Nanobody mutations against DsrH

The target is the sulfur relay protein DsrH from Gammaproteobacteria.

Target sequence: MTLHTLNRAPSNAALLADCLRACSSGDTLLLIEDGAYCALAGQPIAWPIGVTVCALAADVAARGLDNRLASSIEQVDDAGFVQLCCEHARVISWY

Starting nanobody, numbered sequentially along the chain: DVQLVESGGGLVQAGGSLRVSCAASGRDSVFDLMGWFRQAPGKEREFVAAITRVLGTTYYADSVKGRFTISRDSAKNTVYLQMNSLKPEDTAVYYCAAAYYPDRDRDYLESFYDYWGQGTQVTVSS

Folding the sequences together gives this model.
Amino acid sequence: MTLHTLNRAPSNAALLADCLRACSSGDTLLLIEDGAYCALAGQPIAWPIGVTVCALAADVAARGLDNRLASSIEQVDDAGFVQLCCEHARVISWY
Amino acid sequence: DVQLVESGGGLVQAGGSLRVSCAASGRDSVFDLMGWFRQAPGKEREFVAAITRVLGTTYYADSVKGRFTISRDSAKNTVYLQMNSLKPEDTAVYYCAAAYYPDRDRDYLESFYDYWGQGTQVTVSS
């Protein structure tokens, strides 16, 4: 299982597309920094089947997105981010 | 392909405790949301509890908060429901259910879940 982090807004369509293509069933995608904008309700993003998508709570809060996220996307705090890194065999950063 | 198998049901006296288990197996049996519903005789099936795979976020029906605890063992692909302080009104068939992704607005709805176990009977005597 791989943990992917994505730090760019959905306007960077090429990076988002590359990231989603690399995800496999059982992987986790953590949206950080400007990647938190991908988590907004109404974004036309087709998340891969079997991939858990979550957003870093601090980055969501910093951008004022707390009540605007898609209902399928959970928030994780900094301790949860550390735990995700420990629980996955590898981490791939998309920046 | 996907199979959810409940176990651990039985007869218990009021005030007692019981733990039921649900093991998921088969191809593509890694679910981001697993939960429990129950159906008492003559009633509609109702939400009990659910847990997410990665973050371990838990949800409970108000009727069971503080008495029931949902947990999971990812190594065994198994979800547990620890039921404490049982009451006769907890008597029901308990069903395991699973969905590939969580949805905090819909995870209490039986229609959201794609896979179901056959159920295990829990009977609480007075």

All structures and outcomes here are computed predictions, so experiments might show something different.

Mutant 1. What happens on changing the binder's CDR3 residue Arg104 to Phe? Result: The mutant ranks lower than the starting design, which remains the parent. Arg104 rests against target Ser71 and hydrogen-bonds to the backbone of Leu69, Ala70, Ser71 and Ile73. A phenyl ring has no donors for backbone carbonyls, which may be why the mutant cannot be placed reliably on the target.

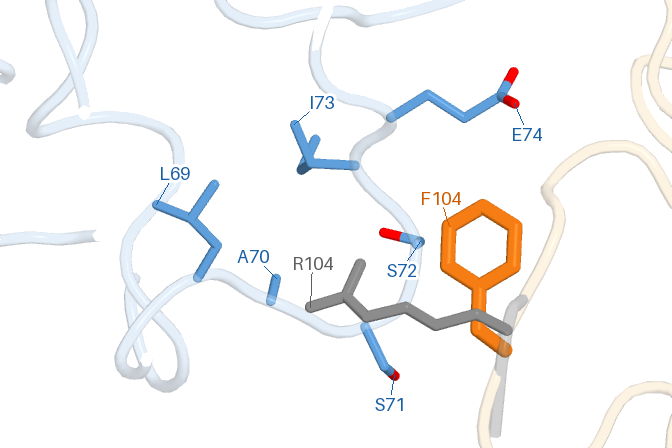
Arg104 to Phe beside target residues Leu69 through Glu74, with the old side chain gray, the new one orange and the target's residues blue. Here and below, any dashes link polar atoms that lie close in one sampled model; some don't hold up in repeat predictions, and the text doesn't count them.

Mutant 2. How does Leu55 to His, in the binder's CDR2, fare? Result: It ranks lower. Leucine lies against target Glu74 and Val76, whereas histidine leaves the binding geometry uncertain. A rigid, polar ring may fit this partly nonpolar spot poorly.

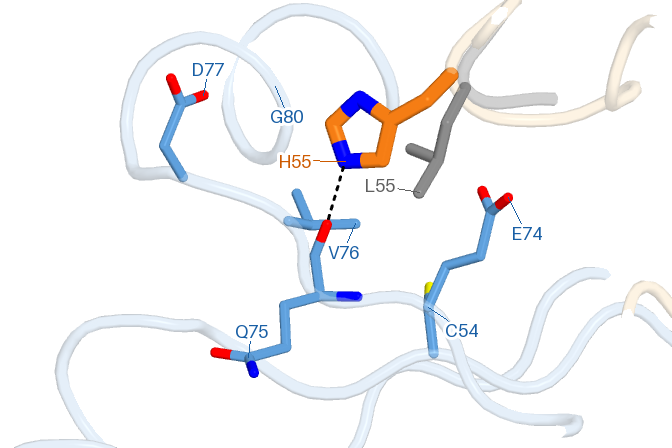
Leu55 to His, with target Cys54, Glu74, Val76 and their neighbours.

Mutant 3. What about Leu55 to Arg at the same position? Result: The ranking is about level, and the parent is kept. Leucine's packing gives way to glancing contact with target Glu74, Gln75, Val76 and Asp77. A positive charge near the two acidic residues might offset the looser fit.

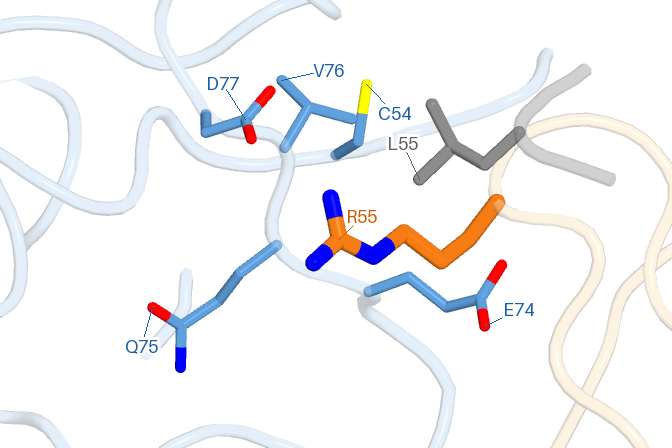
Leu55 to Arg, with target Cys54 and Glu74 through Asp77.

Mutant 4. What is the effect of Tyr59 to Glu in the binder's CDR2? Result: This mutation ranks lower. The tyrosine only grazes target Glu74, yet its replacement yields no dependable model of the complex. Repulsion between the two glutamates is a plausible cause.

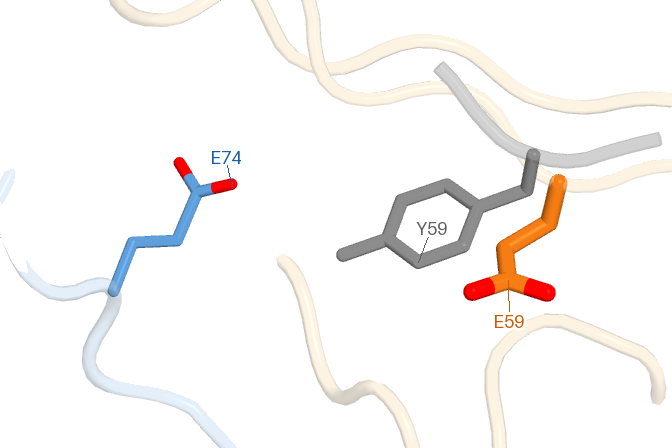
Tyr59 to Glu near target Glu74.

Mutant 5. Where does the binder rank with Leu55 to Val? Result: Far higher, and this mutant becomes the parent. Valine still packs against target Glu74 but gives up leucine's contact with Val76. The contacts alone do not explain so large a gain, though a shorter, beta-branched side chain may let CDR2 settle more comfortably.

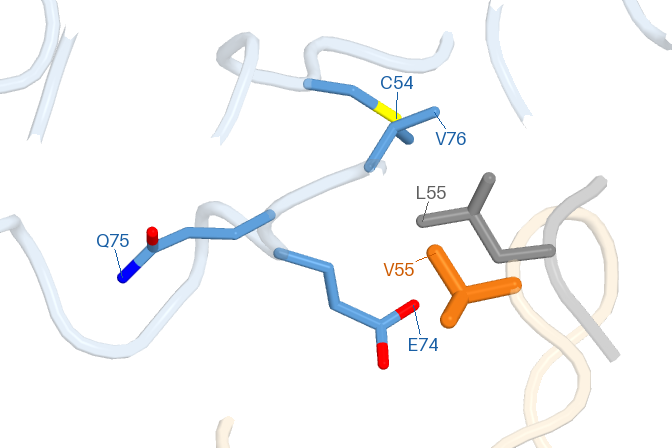
Leu55 to Val, with target Cys54, Glu74, Gln75 and Val76.

Mutant 6. What follows from Thr52 to Gly in the binder's CDR2? Result: The design ranks far lower. The threonine both hydrogen-bonds to target Glu74 and packs against it. Glycine has no side chain for either job and makes the backbone more flexible, which could explain why no clear binding mode emerges.

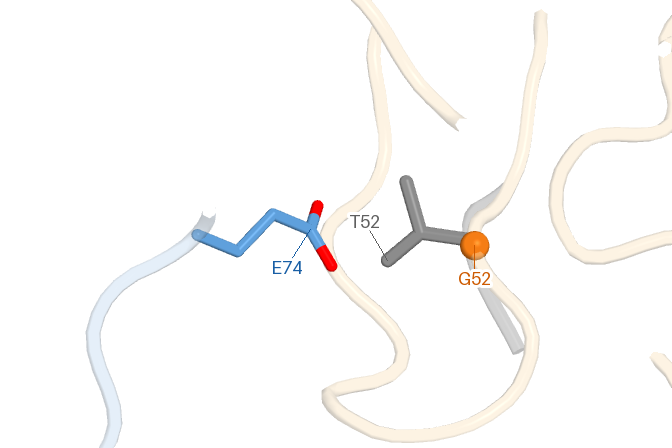
Binder Thr52 to Gly beside target Glu74.

Mutant 7. How does the binder respond to Val54 to Tyr, also in CDR2? Result: It ranks far lower than the parent. Valine sits against the target's Thr52, a strand residue, while the tyrosine mutant has no well-defined placement. The aromatic ring is probably too bulky for that space.

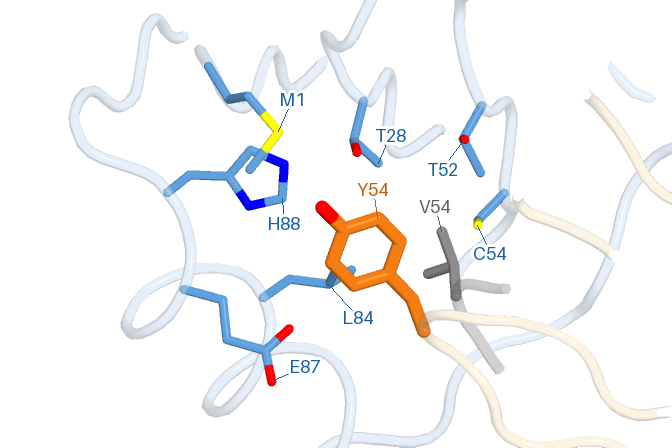
Val54 to Tyr among target residues including Thr28, Thr52, Cys54 and Leu84.

Mutant 8. What does the neighbouring CDR2 mutation Arg53 to Asp do? Result: The mutant ranks far lower. Arg53 hydrogen-bonds to target Thr52 in the parent, and with aspartate the predicted complex becomes unreliable. The shorter side chain may lose that bond, and its negative charge may be unwelcome in a loop that faces target Glu74.

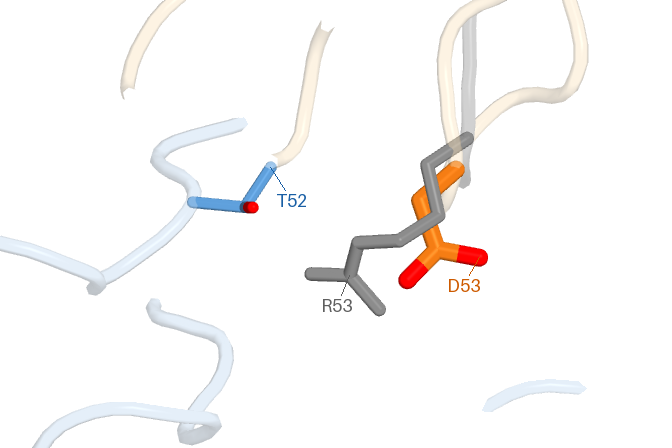
Arg53 to Asp beside target Thr52.

Mutant 9. What if the mutation is binder Thr52 to Lys? Result: This ranks far lower. Lysine could in principle pair with target Glu74, but no convincing arrangement replaces threonine's hydrogen bond and packing there. Together with the glycine mutant, this suggests that a short, well-placed hydroxyl matters more than an opposite charge.

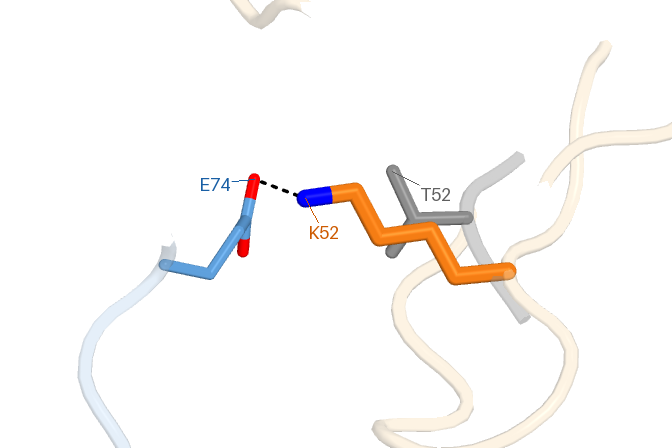
Binder Thr52 to Lys beside target Glu74.

Mutant 10. How do Tyr59 to Thr in CDR2 and Arg104 to Pro in CDR3 fare together? Result: The pair ranks far lower, and the binder's position on the target is unresolved. In the parent, Tyr59 brushes target Glu74, and Arg104 bonds to the target backbone at Leu69, Ala70, Ser71 and Ile73. Proline lacks both arginine's side-chain donors and a backbone NH, so it could disrupt those bonds, but the effects of the two mutations cannot be separated.

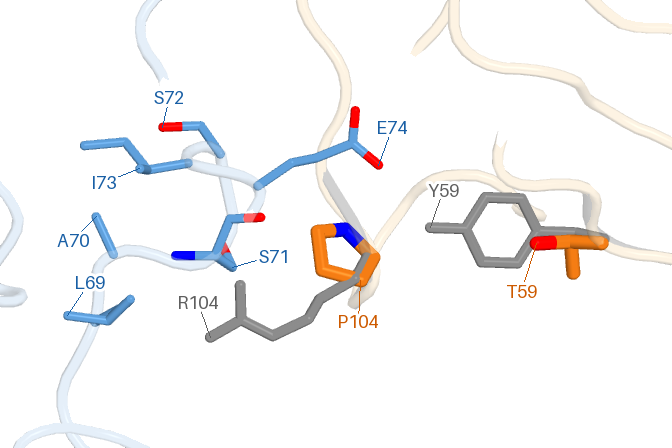
Arg104 to Pro and Tyr59 to Thr, laid onto the parent's pose, with target Leu69 through Glu74.

Mutant 11. What comes of Val54 to Ser in the binder? Result: A far lower ranking. Valine's packing against target Thr52 is replaced by an interface too uncertain to describe. Since small, polar serine and large tyrosine both do poorly, the position appears to need a compact nonpolar group.

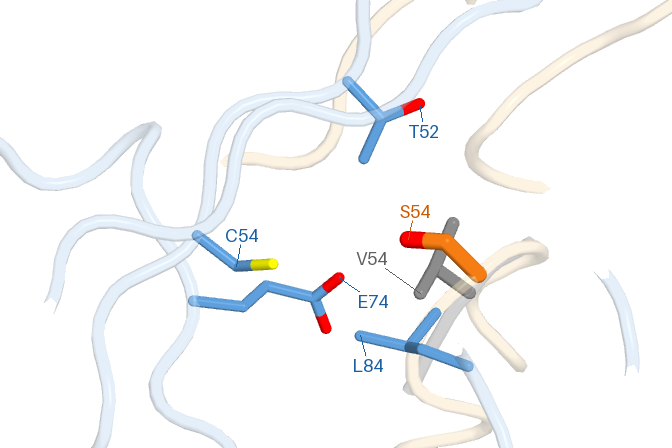
Val54 to Ser, with target Thr52, Cys54, Glu74 and Leu84.

Mutant 12. How does Asp105 to Arg, in the binder's CDR3, compare with the parent? Result: It ranks lower. Either residue packs against target Ser71, but other contacts shift. Binder Arg104 loses its hydrogen bond to the backbone of target Ile73, while binder Asp32 loses its bond to target Thr52 and comes near the like charge of Glu74. The charge reversal may therefore act indirectly, by altering how the loops sit.

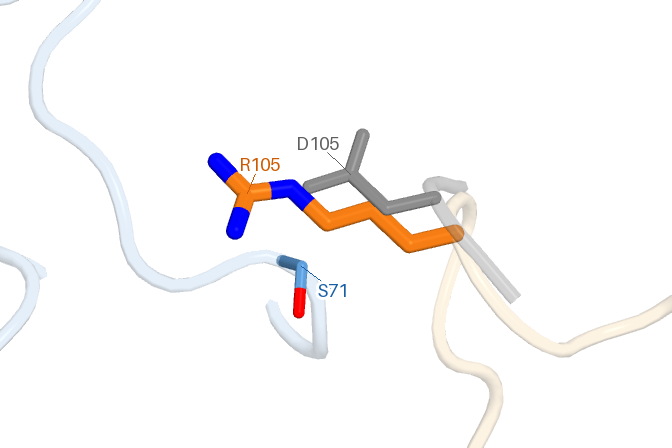
Asp105 to Arg beside target Ser71.

Mutant 13. What happens with Asp103 to Met in the same loop? Result: The mutant ranks far lower and finds no settled position on the target. Asp103 lies against target Ser71 and hydrogen-bonds to it. Methionine is longer and a poor acceptor, so loss of that bond is a likely contributor.

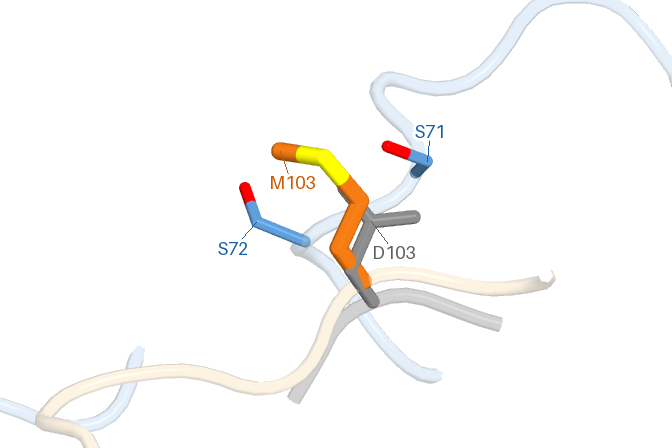
Asp103 to Met, with target Ser71 and Ser72.

Mutant 14. Back in CDR2, what does Val55 to Asn do? Result: It ranks far lower. Valine rests on target Glu74, whereas asparagine gives no trustworthy docked structure. The two are similar in size, so valine's advantage seems to involve its branching or nonpolar surface as well as its compactness.

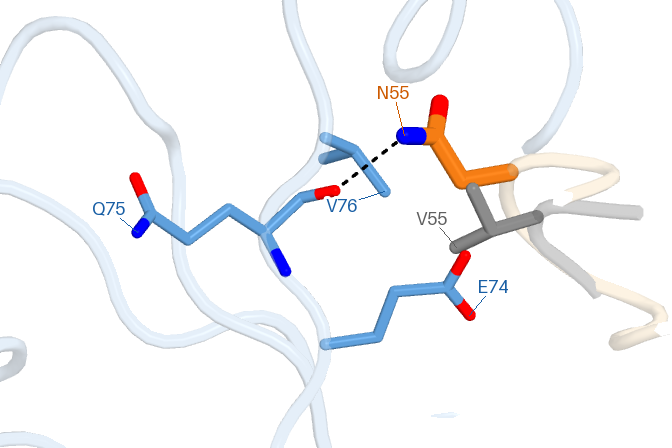
Val55 to Asn, with target Glu74, Gln75 and Val76.

Mutant 15. What is the effect of Tyr101 to Asn in the binder's CDR3? Result: The mutant ranks higher and becomes the parent, carrying Val55 with it. Tyrosine only skims the target from Trp47 through Val51, while asparagine hydrogen-bonds to the backbone of Val51. Binder Tyr100 also gains packing against target Gly50. These gains apparently outweigh the costs: binder Pro102 loses its packing on target Glu74, and binder Asp32 gives up its bond to target Thr52 and approaches the negative charge of Glu74.

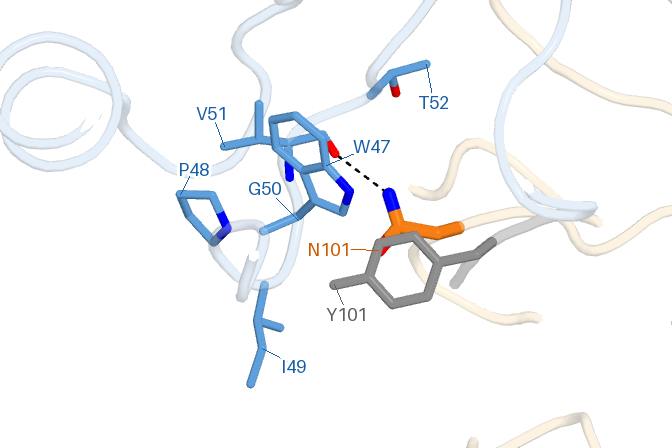
Tyr101 to Asn beside target Trp47 through Thr52.

Mutant 16. What happens when Asp32 to Val in CDR1 is combined with Asp107 to Ala in CDR3? Result: The combination ranks higher, and both mutations are kept. Asp32 touches target Thr52 but sits close to the like-charged Glu74. Valine removes that charge and packs against target Gly50, Val51 and Thr52. Elsewhere, binder Val55 gains contact with target Cys54 and Val76, binder Val54 loses target Cys54 and Leu84, and binder Tyr100 loses target Gly50. Position 107 has no lasting contact with the target in either form. Better packing and less repulsion at position 32 could explain the gain, but neither mutation is tested alone, so neither can take the credit.

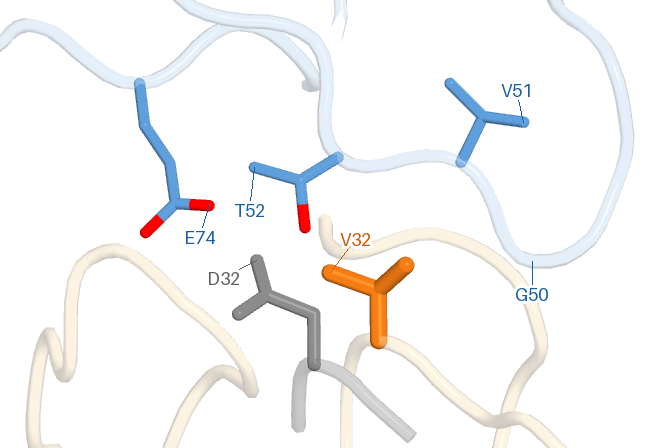
Asp32 to Val, with target Gly50, Val51, Thr52 and Glu74.

The best design overall is mutant 16, which carries Asp32 to Val, Leu55 to Val, Tyr101 to Asn and Asp107 to Ala. It ranks far higher than the starting nanobody, and its interface is predicted with confidence.

Final sequence: DVQLVESGGGLVQAGGSLRVSCAASGRDSVFVLMGWFRQAPGKEREFVAAITRVVGTTYYADSVKGRFTISRDSAKNTVYLQMNSLKPEDTAVYYCAAAYNPDRDRAYLESFYDYWGQGTQVTVSS

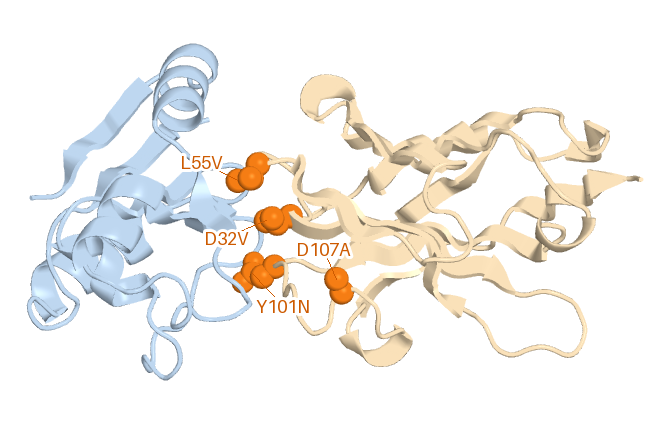
The whole final complex, with the target pale blue, the binder pale orange and the side chains that differ from the start as orange spheres.

What does this target want from a binder? Against the target strands that carry Thr52, Cys54, Glu74 and Val76, the predictions favor compact, beta-branched side chains. Valines at binder positions 54 and 55 supply packing, and threonines at 52 and 57 hydrogen-bond to target Glu74. Valine at binder position 32 extends the packing toward target Gly50 and Val51, although it is tested only alongside Ala107.

Against the target's loops, the predictions favor hydrogen-bonding groups in CDR3. Binder Asp103 bonds to target Ser71, Arg104 engages the backbone from Leu69 through Ser71, and Asp105 packs alongside. At binder position 101, asparagine is preferred to a loosely touching tyrosine, though its bond to target Val51 is not among the final design's main contacts.

The predictions disfavor glycine or lysine at binder position 52, tyrosine or serine at 54, and histidine or asparagine at 55. They also argue against adding acidic residues at 53 or 59, reversing the charge at 105, or exchanging the polar side chains at 103 and 104 for nonpolar ones.